# Mutating a nanobody against a DUF2267 domain-containing protein

The target was a DUF2267 domain-containing protein from a Planctomycetaceae bacterium: MKATEIHERFAKAVGILVEEPGGIKDRLMIAFISQLSEIPVPVDLPEPFAAEFDSISFEIDSDGRRGDEGTVSKELKNISTDEASRIARRIYGLFLAMNNLQEFAVCT

The starting nanobody, numbered sequentially along its chain: QVQLQESGGGLVQPGGSLRLSCAASGTTVSRIVMGWYRQAPGKERELVASIDKDGYTNYAESVEGRFTISRDNVKNTLYLQMNSLKPEDTAMYYCRDLNSLSWGQGTQVTVSS

Folding the sequences together gives this model.
């Protein structure tokens, strides 16, 4: 999967986390299953970003193999809203880090 | 361009059934995450049901066991079978392509005695 597609999927995931109705767990589930779950693990990004994405994916989809709605929904039932918010913040942080890398690459 | 056309809403008595349809174009329902949302007057829009590309489904607690999301890949159409309808199910129902974030225009469901 191309880095530009991965970046676009993160942009849409952040959009869902900010704009979607409902609680943070529902927004996190939708963002992950619709935008991020098809990104290959291990992800083809520079190492600090690859490790962070792989860690985020494992927390939401602990089986690490499926990324399906049934598995993700089950995992999210077992965490607190505070934990879900922390994961959402990590997705946002990773998106910001990717923006800086991409801008740096274009500027050089 | 993704276009979503809902149909099948109407007036029904409590305990009745309706099937909502969402015809999609510009996308393939079998390759994306699709969902049904609803918005009652004066309330926030809420996710009712969703189905992923592998056929796994998720439901709001308020509708689980009564509503069934499904799709017809040949017709490229998403469905919501609504059984045992209650007055609190009264809302505008929206189809959504969750990958493109596109909305349909909605179809009204009214459950009234």
């Amino acid at each position: 999967m191309k880095a530009t597609e991965i970046h676009e999927r993160f942009a849409k995931a952040v959009g869902i986390l900010v704009e979607e109705p409902g609680g943070i767990k529902d927004r996190l589930m939708i963002a992950f299953i619709s935008q991020l779950s098809e990104i290959p693990v291990p992800v083809d990004l520079p190492e600090p970003f690859a490790a962070e994405f792989d860690s985020i994916s494992f927390e939401i989809d602990s089986d690490g193999r499926r990324g399906d709605e049934g598995t993700v929904s089950k995992e999210l039932k077992n965490i607190s809203t505070d934990e879900a918010s922390r994961i959402a913040r990590r997705i946002y942080g990773l998106f910001l880090a990717m923006n800086n890398l991409q801008e740096f690459a274009v500027c050089t | 361009q993704v276009q979503l056309q809902e149909s099948g809403g109407g007036l029904v008595q409590p305990g009745g059934s309706l099937r909502l349809s969402c015809a999609a174009s510009g996308t393939t329902v079998s390759r994306i995450v699709m969902g049904w949302y609803r918005q009652a007057p004066g309330k926030e829009r809420e996710l009712v049901a969703s189905i992923d590309k592998d056929g796994y489904t998720n439901y709001a607690e308020s509708v689980e066991g009564r509503f069934t999301i499904s799709r017809d890949n040949v017709k490229n159409t998403l469905y919501l079978q609504m059984n045992s309808l209650k007055p609190e199910d009264t809302a505008m129902y929206y189809c959504r392509d969750l990958n493109s974030l596109s909305w349909g225009q909605g179809t009204q469901v009214t459950v009234s005695s």

All the structures and binding effects here were computed, and none was measured in a laboratory.

## Y56V + L98M

We began with Y56V in CDR2 and L98M in CDR3, which gave a design expected to bind about as strongly as the start. Valine lay against target E69, where tyrosine had lain against D68. Methionine kept leucine's hydrophobic contact with target I30 but lost a backbone hydrogen bond to target S34. The starting design remained our reference.

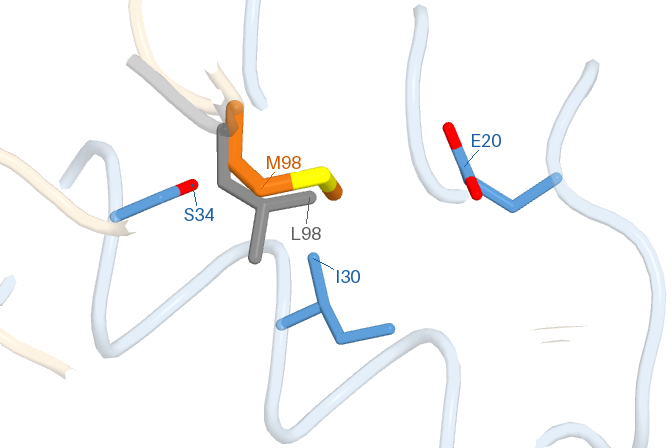
L98M beside target E20, I30 and S34, with the old side chain gray, the new one orange and target residues blue. The close-ups each come from a single predicted structure, whose polar contacts are dashed; the description keeps to bonds found in a majority of the models.

## V33Y + N58H

With V33Y in CDR1 and N58H in CDR2, the nanobody was expected to be a stronger binder. Valine had touched the target's helical I33 and S34. Tyrosine also reached I30 and E69, hydrogen-bonding to the latter. Histidine preserved asparagine's contacts with target M29, E69 and S73, and added packing against S73. Broader coverage probably helped, though we could not separate the mutations. This became the reference.

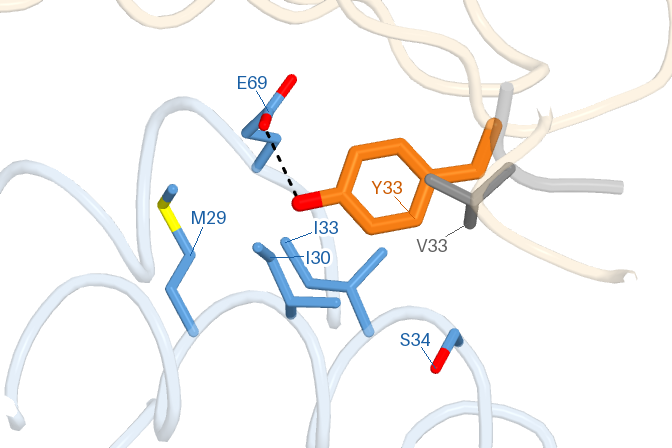
V33Y with target M29, I30, I33, S34 and E69.

## S50N + D52Y

Making S50N + D52Y in CDR2 produced what was expected to be a much weaker binder. Binder S50 had hydrogen-bonded to target E69, and D52 to its backbone. Both bonds disappeared: asparagine only grazed target I30, tyrosine rested on I33 and E69, and the nanobody shifted. Larger side chains may have fitted poorly here. We kept the reference.

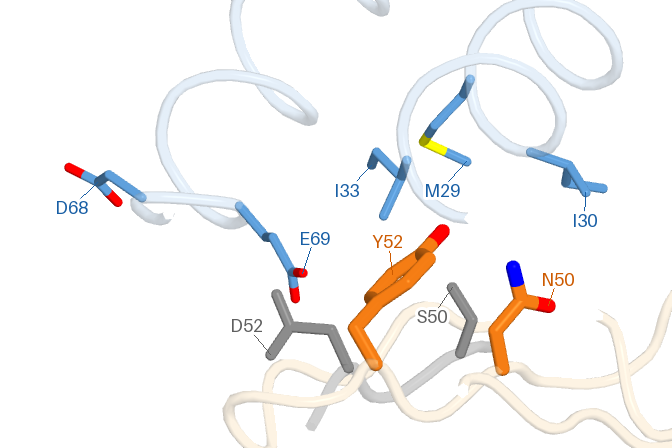
D52Y and S50N near target M29, I30, I33, D68 and E69.

## D52S + K53E

A weaker binder was expected from D52S + K53E, also in CDR2. Serine still touched target E69 but lacked aspartate's bond to its backbone, and binder Y33 and S50 lost their bonds to E69 too. Lysine had rested against target E38, whereas glutamate put negative charge near both E38 and E69. Repulsion plausibly added to the cost, and neither mutation was retained.

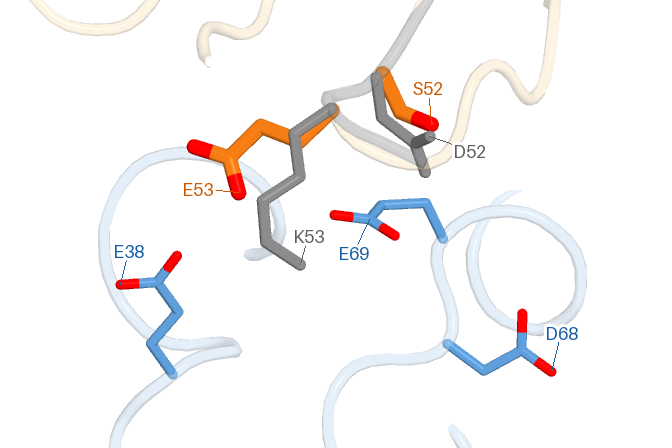
D52S and K53E near target E38, D68 and E69.

## Y33V + D52T + R96N

This step combined Y33V and D52T with R96N in CDR3, and the result was expected to bind far more weakly. The model could not place it reliably, so we can only consider what was removed: tyrosine's broad contact, aspartate's bond to the target E69 backbone, and arginine's salt bridge with target E20. The reference stood.

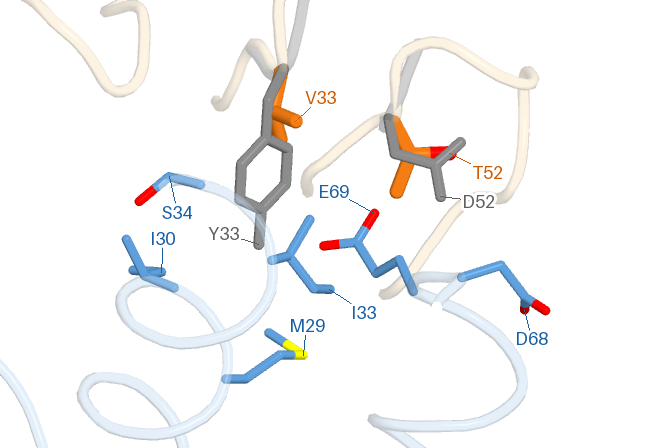
Y33V and D52T, laid onto the reference pose, with target M29, I30, I33, S34, D68 and E69.

## Y56Q + R96Y + L98F

The variant with Y56Q + R96Y + L98F was expected to be a much weaker binder, and we left it behind. Its position on the target was uncertain. In the reference, binder Y56 lay on target D68 and E69, and L98 on target I30. Tyrosine at 96 could not supply arginine's positive charge to target E20, which offers one possible explanation.

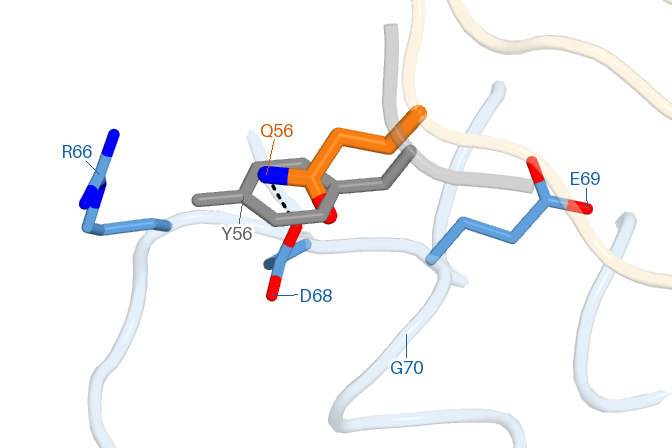
Y56Q near target R66, D68, E69 and G70.

## S50D + Y56R

For S50D + Y56R, the expectation was a far weaker binder. No dependable complex emerged. Arginine might seem suited to the acidic target D68 and E69 that tyrosine had covered, but aspartate replaced a hydrogen-bond donor to E69 with a like charge. That may have outweighed any attraction. The reference was unchanged.

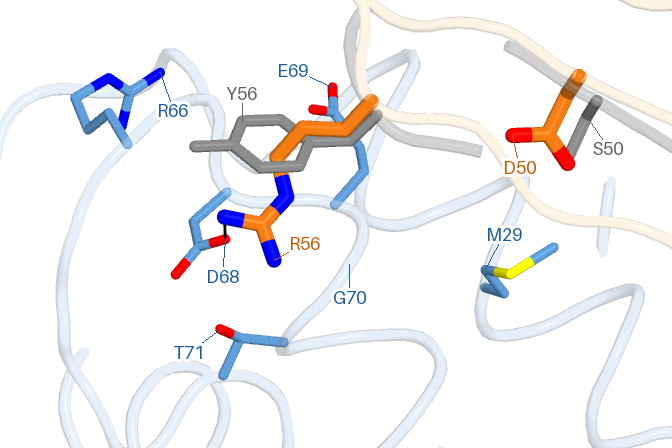
Y56R and S50D among target M29, R66, D68, E69, G70 and T71.

## Y33R + S50R + L98F

Next came Y33R + S50R + L98F, expected to make a much weaker binder. The model found no convincing arrangement. Binder Y33 and S50 had both hydrogen-bonded to target E69, and arginines, despite their complementary charge, may have been too long for that space. The effect of phenylalanine, replacing leucine beside target I30, could not be separated. We carried none forward.

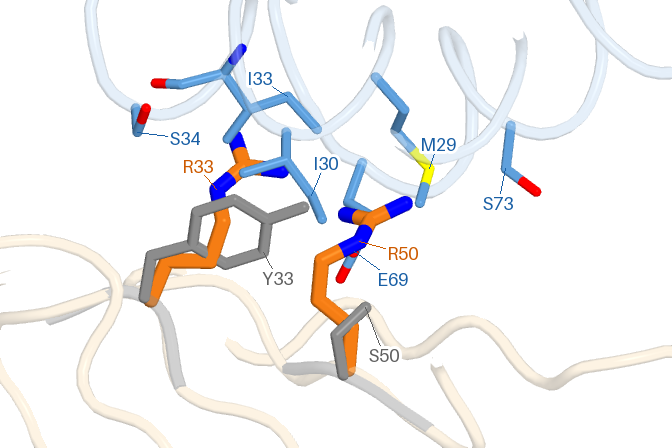
Y33R and S50R, laid onto the reference pose, with target M29, I30, I33, S34, E69 and S73.

## K53H + H58S + N99L

K53H + H58S, together with N99L in CDR3, was expected to yield a far weaker binder, and was dropped. Its placement was unreliable. Binder N99 had only brushed target S34 and Q35, so likelier costs were losing lysine's charge beside target E38 and histidine's coverage of target M29, E69 and S73.

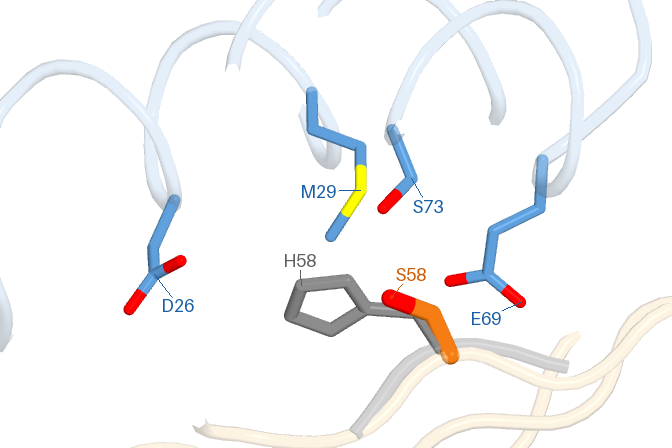
H58S, laid onto the reference pose, near target D26, M29, E69 and S73.

## D52N + Y56S + L98F

The design carrying D52N + Y56S + L98F was expected to be a stronger binder. Asparagine removed a negative charge beside target E69, touched target I33, and bonded to the backbone of target G67. Serine kept tyrosine's contacts with target D68 and E69 while taking over aspartate's bond to the E69 backbone. Phenylalanine, like leucine, lay on target I30, and framework Y37 gained a hydrogen bond to target E20.

Shedding charge while preserving backbone bonding probably suited this acidic patch, although no mutation was isolated. All three entered the new reference.

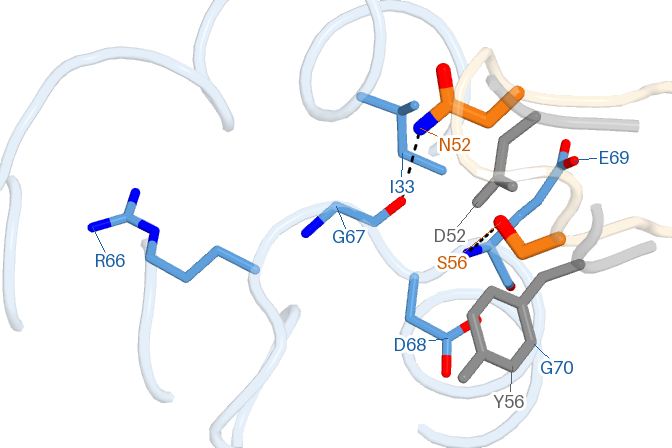
Y56S and D52N with target I33, R66, G67, D68, E69 and G70.

## Y33Q + I51H + D54H

After Y33Q, with I51H + D54H in CDR2, we had a design expected to bind much more weakly. Glutamine still hydrogen-bonded to target E69 and touched I33 and S34, but lost tyrosine's packing on I30 and E69. Position 51 remained marginal, while 54 exchanged an unfavorable charge near target D68 for a glancing contact with E38. The missing aromatic ring may have mattered most. We stayed with the reference.

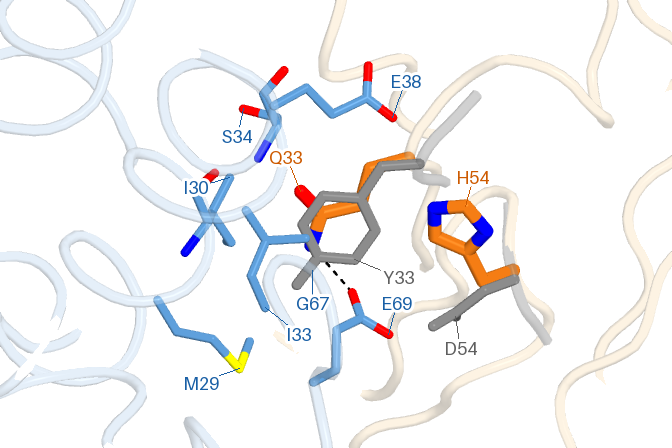
Y33Q and D54H near target M29, I30, I33, S34, E38, G67 and E69.

## H58N + R96I

A far weaker binder was the expected result of H58N + R96I. Asparagine, the original residue at 58, packed less against target S73 but kept the hydrogen bond and the contacts with target M29 and E69. Isoleucine scarcely reached target E20, so arginine's salt bridge was gone. That looked like the larger loss, and the pair was discarded.

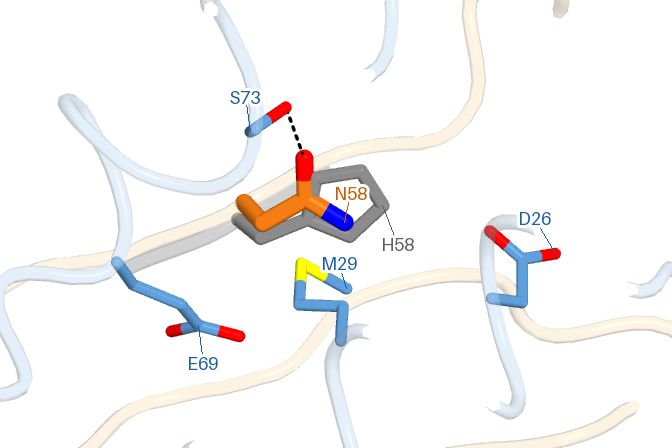
H58N beside target D26, M29, E69 and S73.

## S50I + N52Q + R96P

With S50I + N52Q + R96P, the nanobody was expected to be a much weaker binder. It had no trustworthy modelled position. Isoleucine lacked serine's hydroxyl for target E69, glutamine lengthened the side chain that had bonded to target G67, and proline removed the charge facing target E20. Any of these could have contributed, and the reference held.

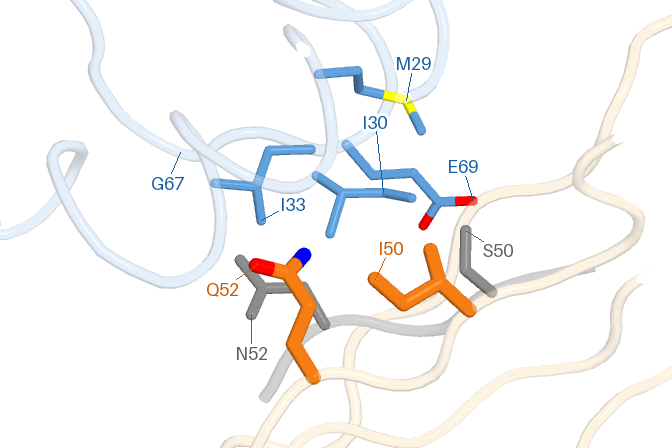
N52Q and S50I near target M29, I30, I33, G67 and E69.

## T57H + L101Y

Introducing T57H in CDR2 and L101Y in CDR3 gave a design expected to be a stronger binder. Histidine, like threonine, only skimmed target E69 and G70, and tyrosine lay on target I16 as leucine had. Binder D54 no longer sat close to the like charge of target D68, but the contacts did not clearly explain the gain. This became the reference.

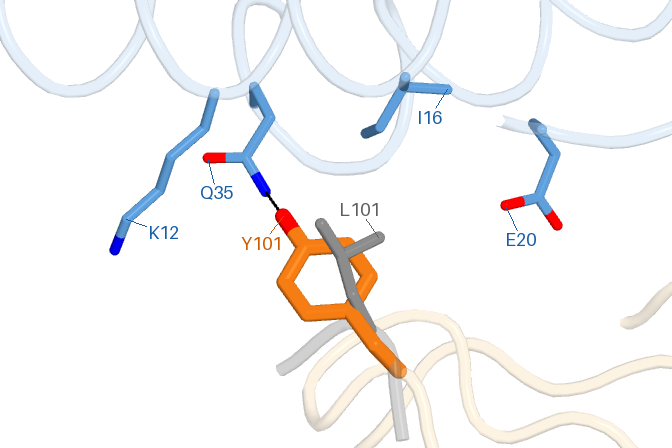
L101Y near target K12, I16, E20 and Q35.

## K53R + S56G + Y101L

K53R + S56G + Y101L was expected to leave a far weaker binder. Arginine preserved the salt bridge that lysine now made with target E38, and leucine still touched target I16. Glycine, however, gave up serine's packing on target D68 and E69 and its bond to the E69 backbone. That loss, perhaps with added loop flexibility, may have contributed, as may reversing the tyrosine. We retained the reference.

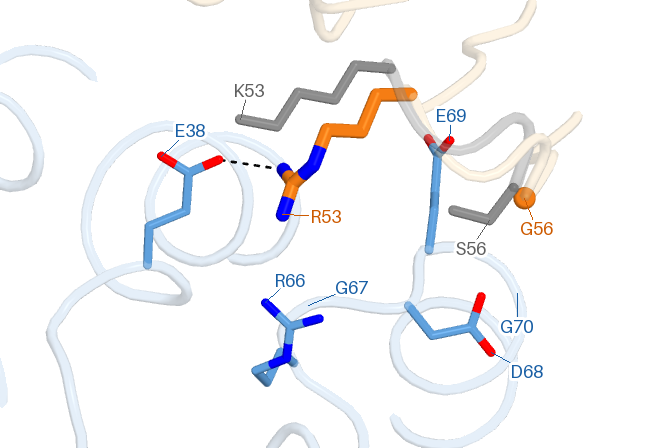
S56G and K53R with target E38, R66, G67, D68, E69 and G70.

## Y33N + K53H

From Y33N + K53H came a design expected to bind much more weakly, so it was set aside. The model could not settle on a complex. Asparagine was probably too short to span target I30, I33, S34 and E69 as tyrosine had, and mostly neutral histidine was a poor substitute for lysine opposite target E38.

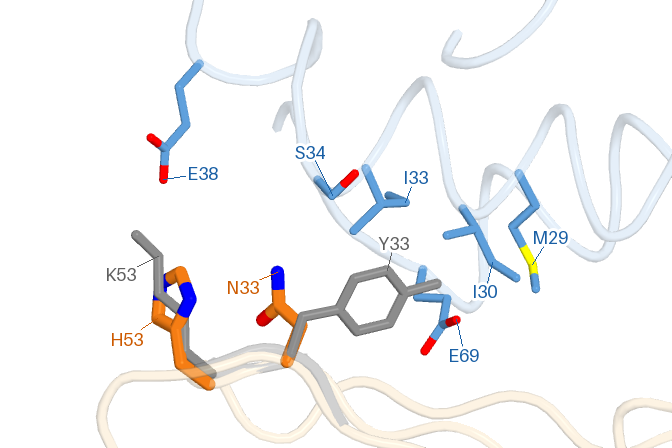
Y33N and K53H, laid onto the reference pose, with target M29, I30, I33, S34, E38 and E69.

## What this target wants from a binder

The best design overall carried V33Y + D52N + Y56S + T57H + N58H + L98F + L101Y. It had a confidently modelled interface and was expected to be a much stronger binder than the start.

Its sequence was: QVQLQESGGGLVQPGGSLRLSCAASGTTVSRIYMGWYRQAPGKERELVASINKDGSHHYAESVEGRFTISRDNVKNTLYLQMNSLKPEDTAMYYCRDFNSYSWGQGTQVTVSS

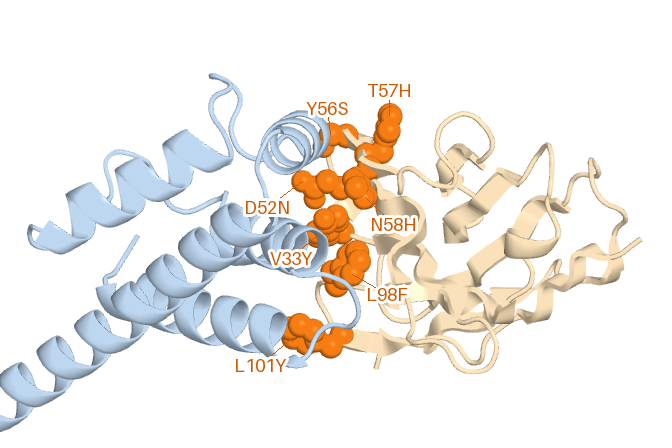
The final complex, with the target pale blue, the binder pale orange and side chains that differ from the start as orange spheres.

The predictions favored aromatic cover for the target's helices: binder Y33 across I30, I33 and S34, F98 on I30, H58 against M29 and S73, and Y101 on I16. Around target G67 to E69, they favored neutral hydrogen-bond donors, namely binder Y33 and the compact S50, N52 and S56.

Complementary charges completed the modelled interface. Binder R96 paired with target E20, supported by framework Y37, and binder K53 with target E38. Binder D54 and E64 met target R65 and K77, respectively.

The predictions argued against replacing binder R96, Y33 or S50, against a bulky residue at 52, and against adding negative charge near target E38 or E69. Because the mutations always came in groups, these preferences remain inferences about individual positions.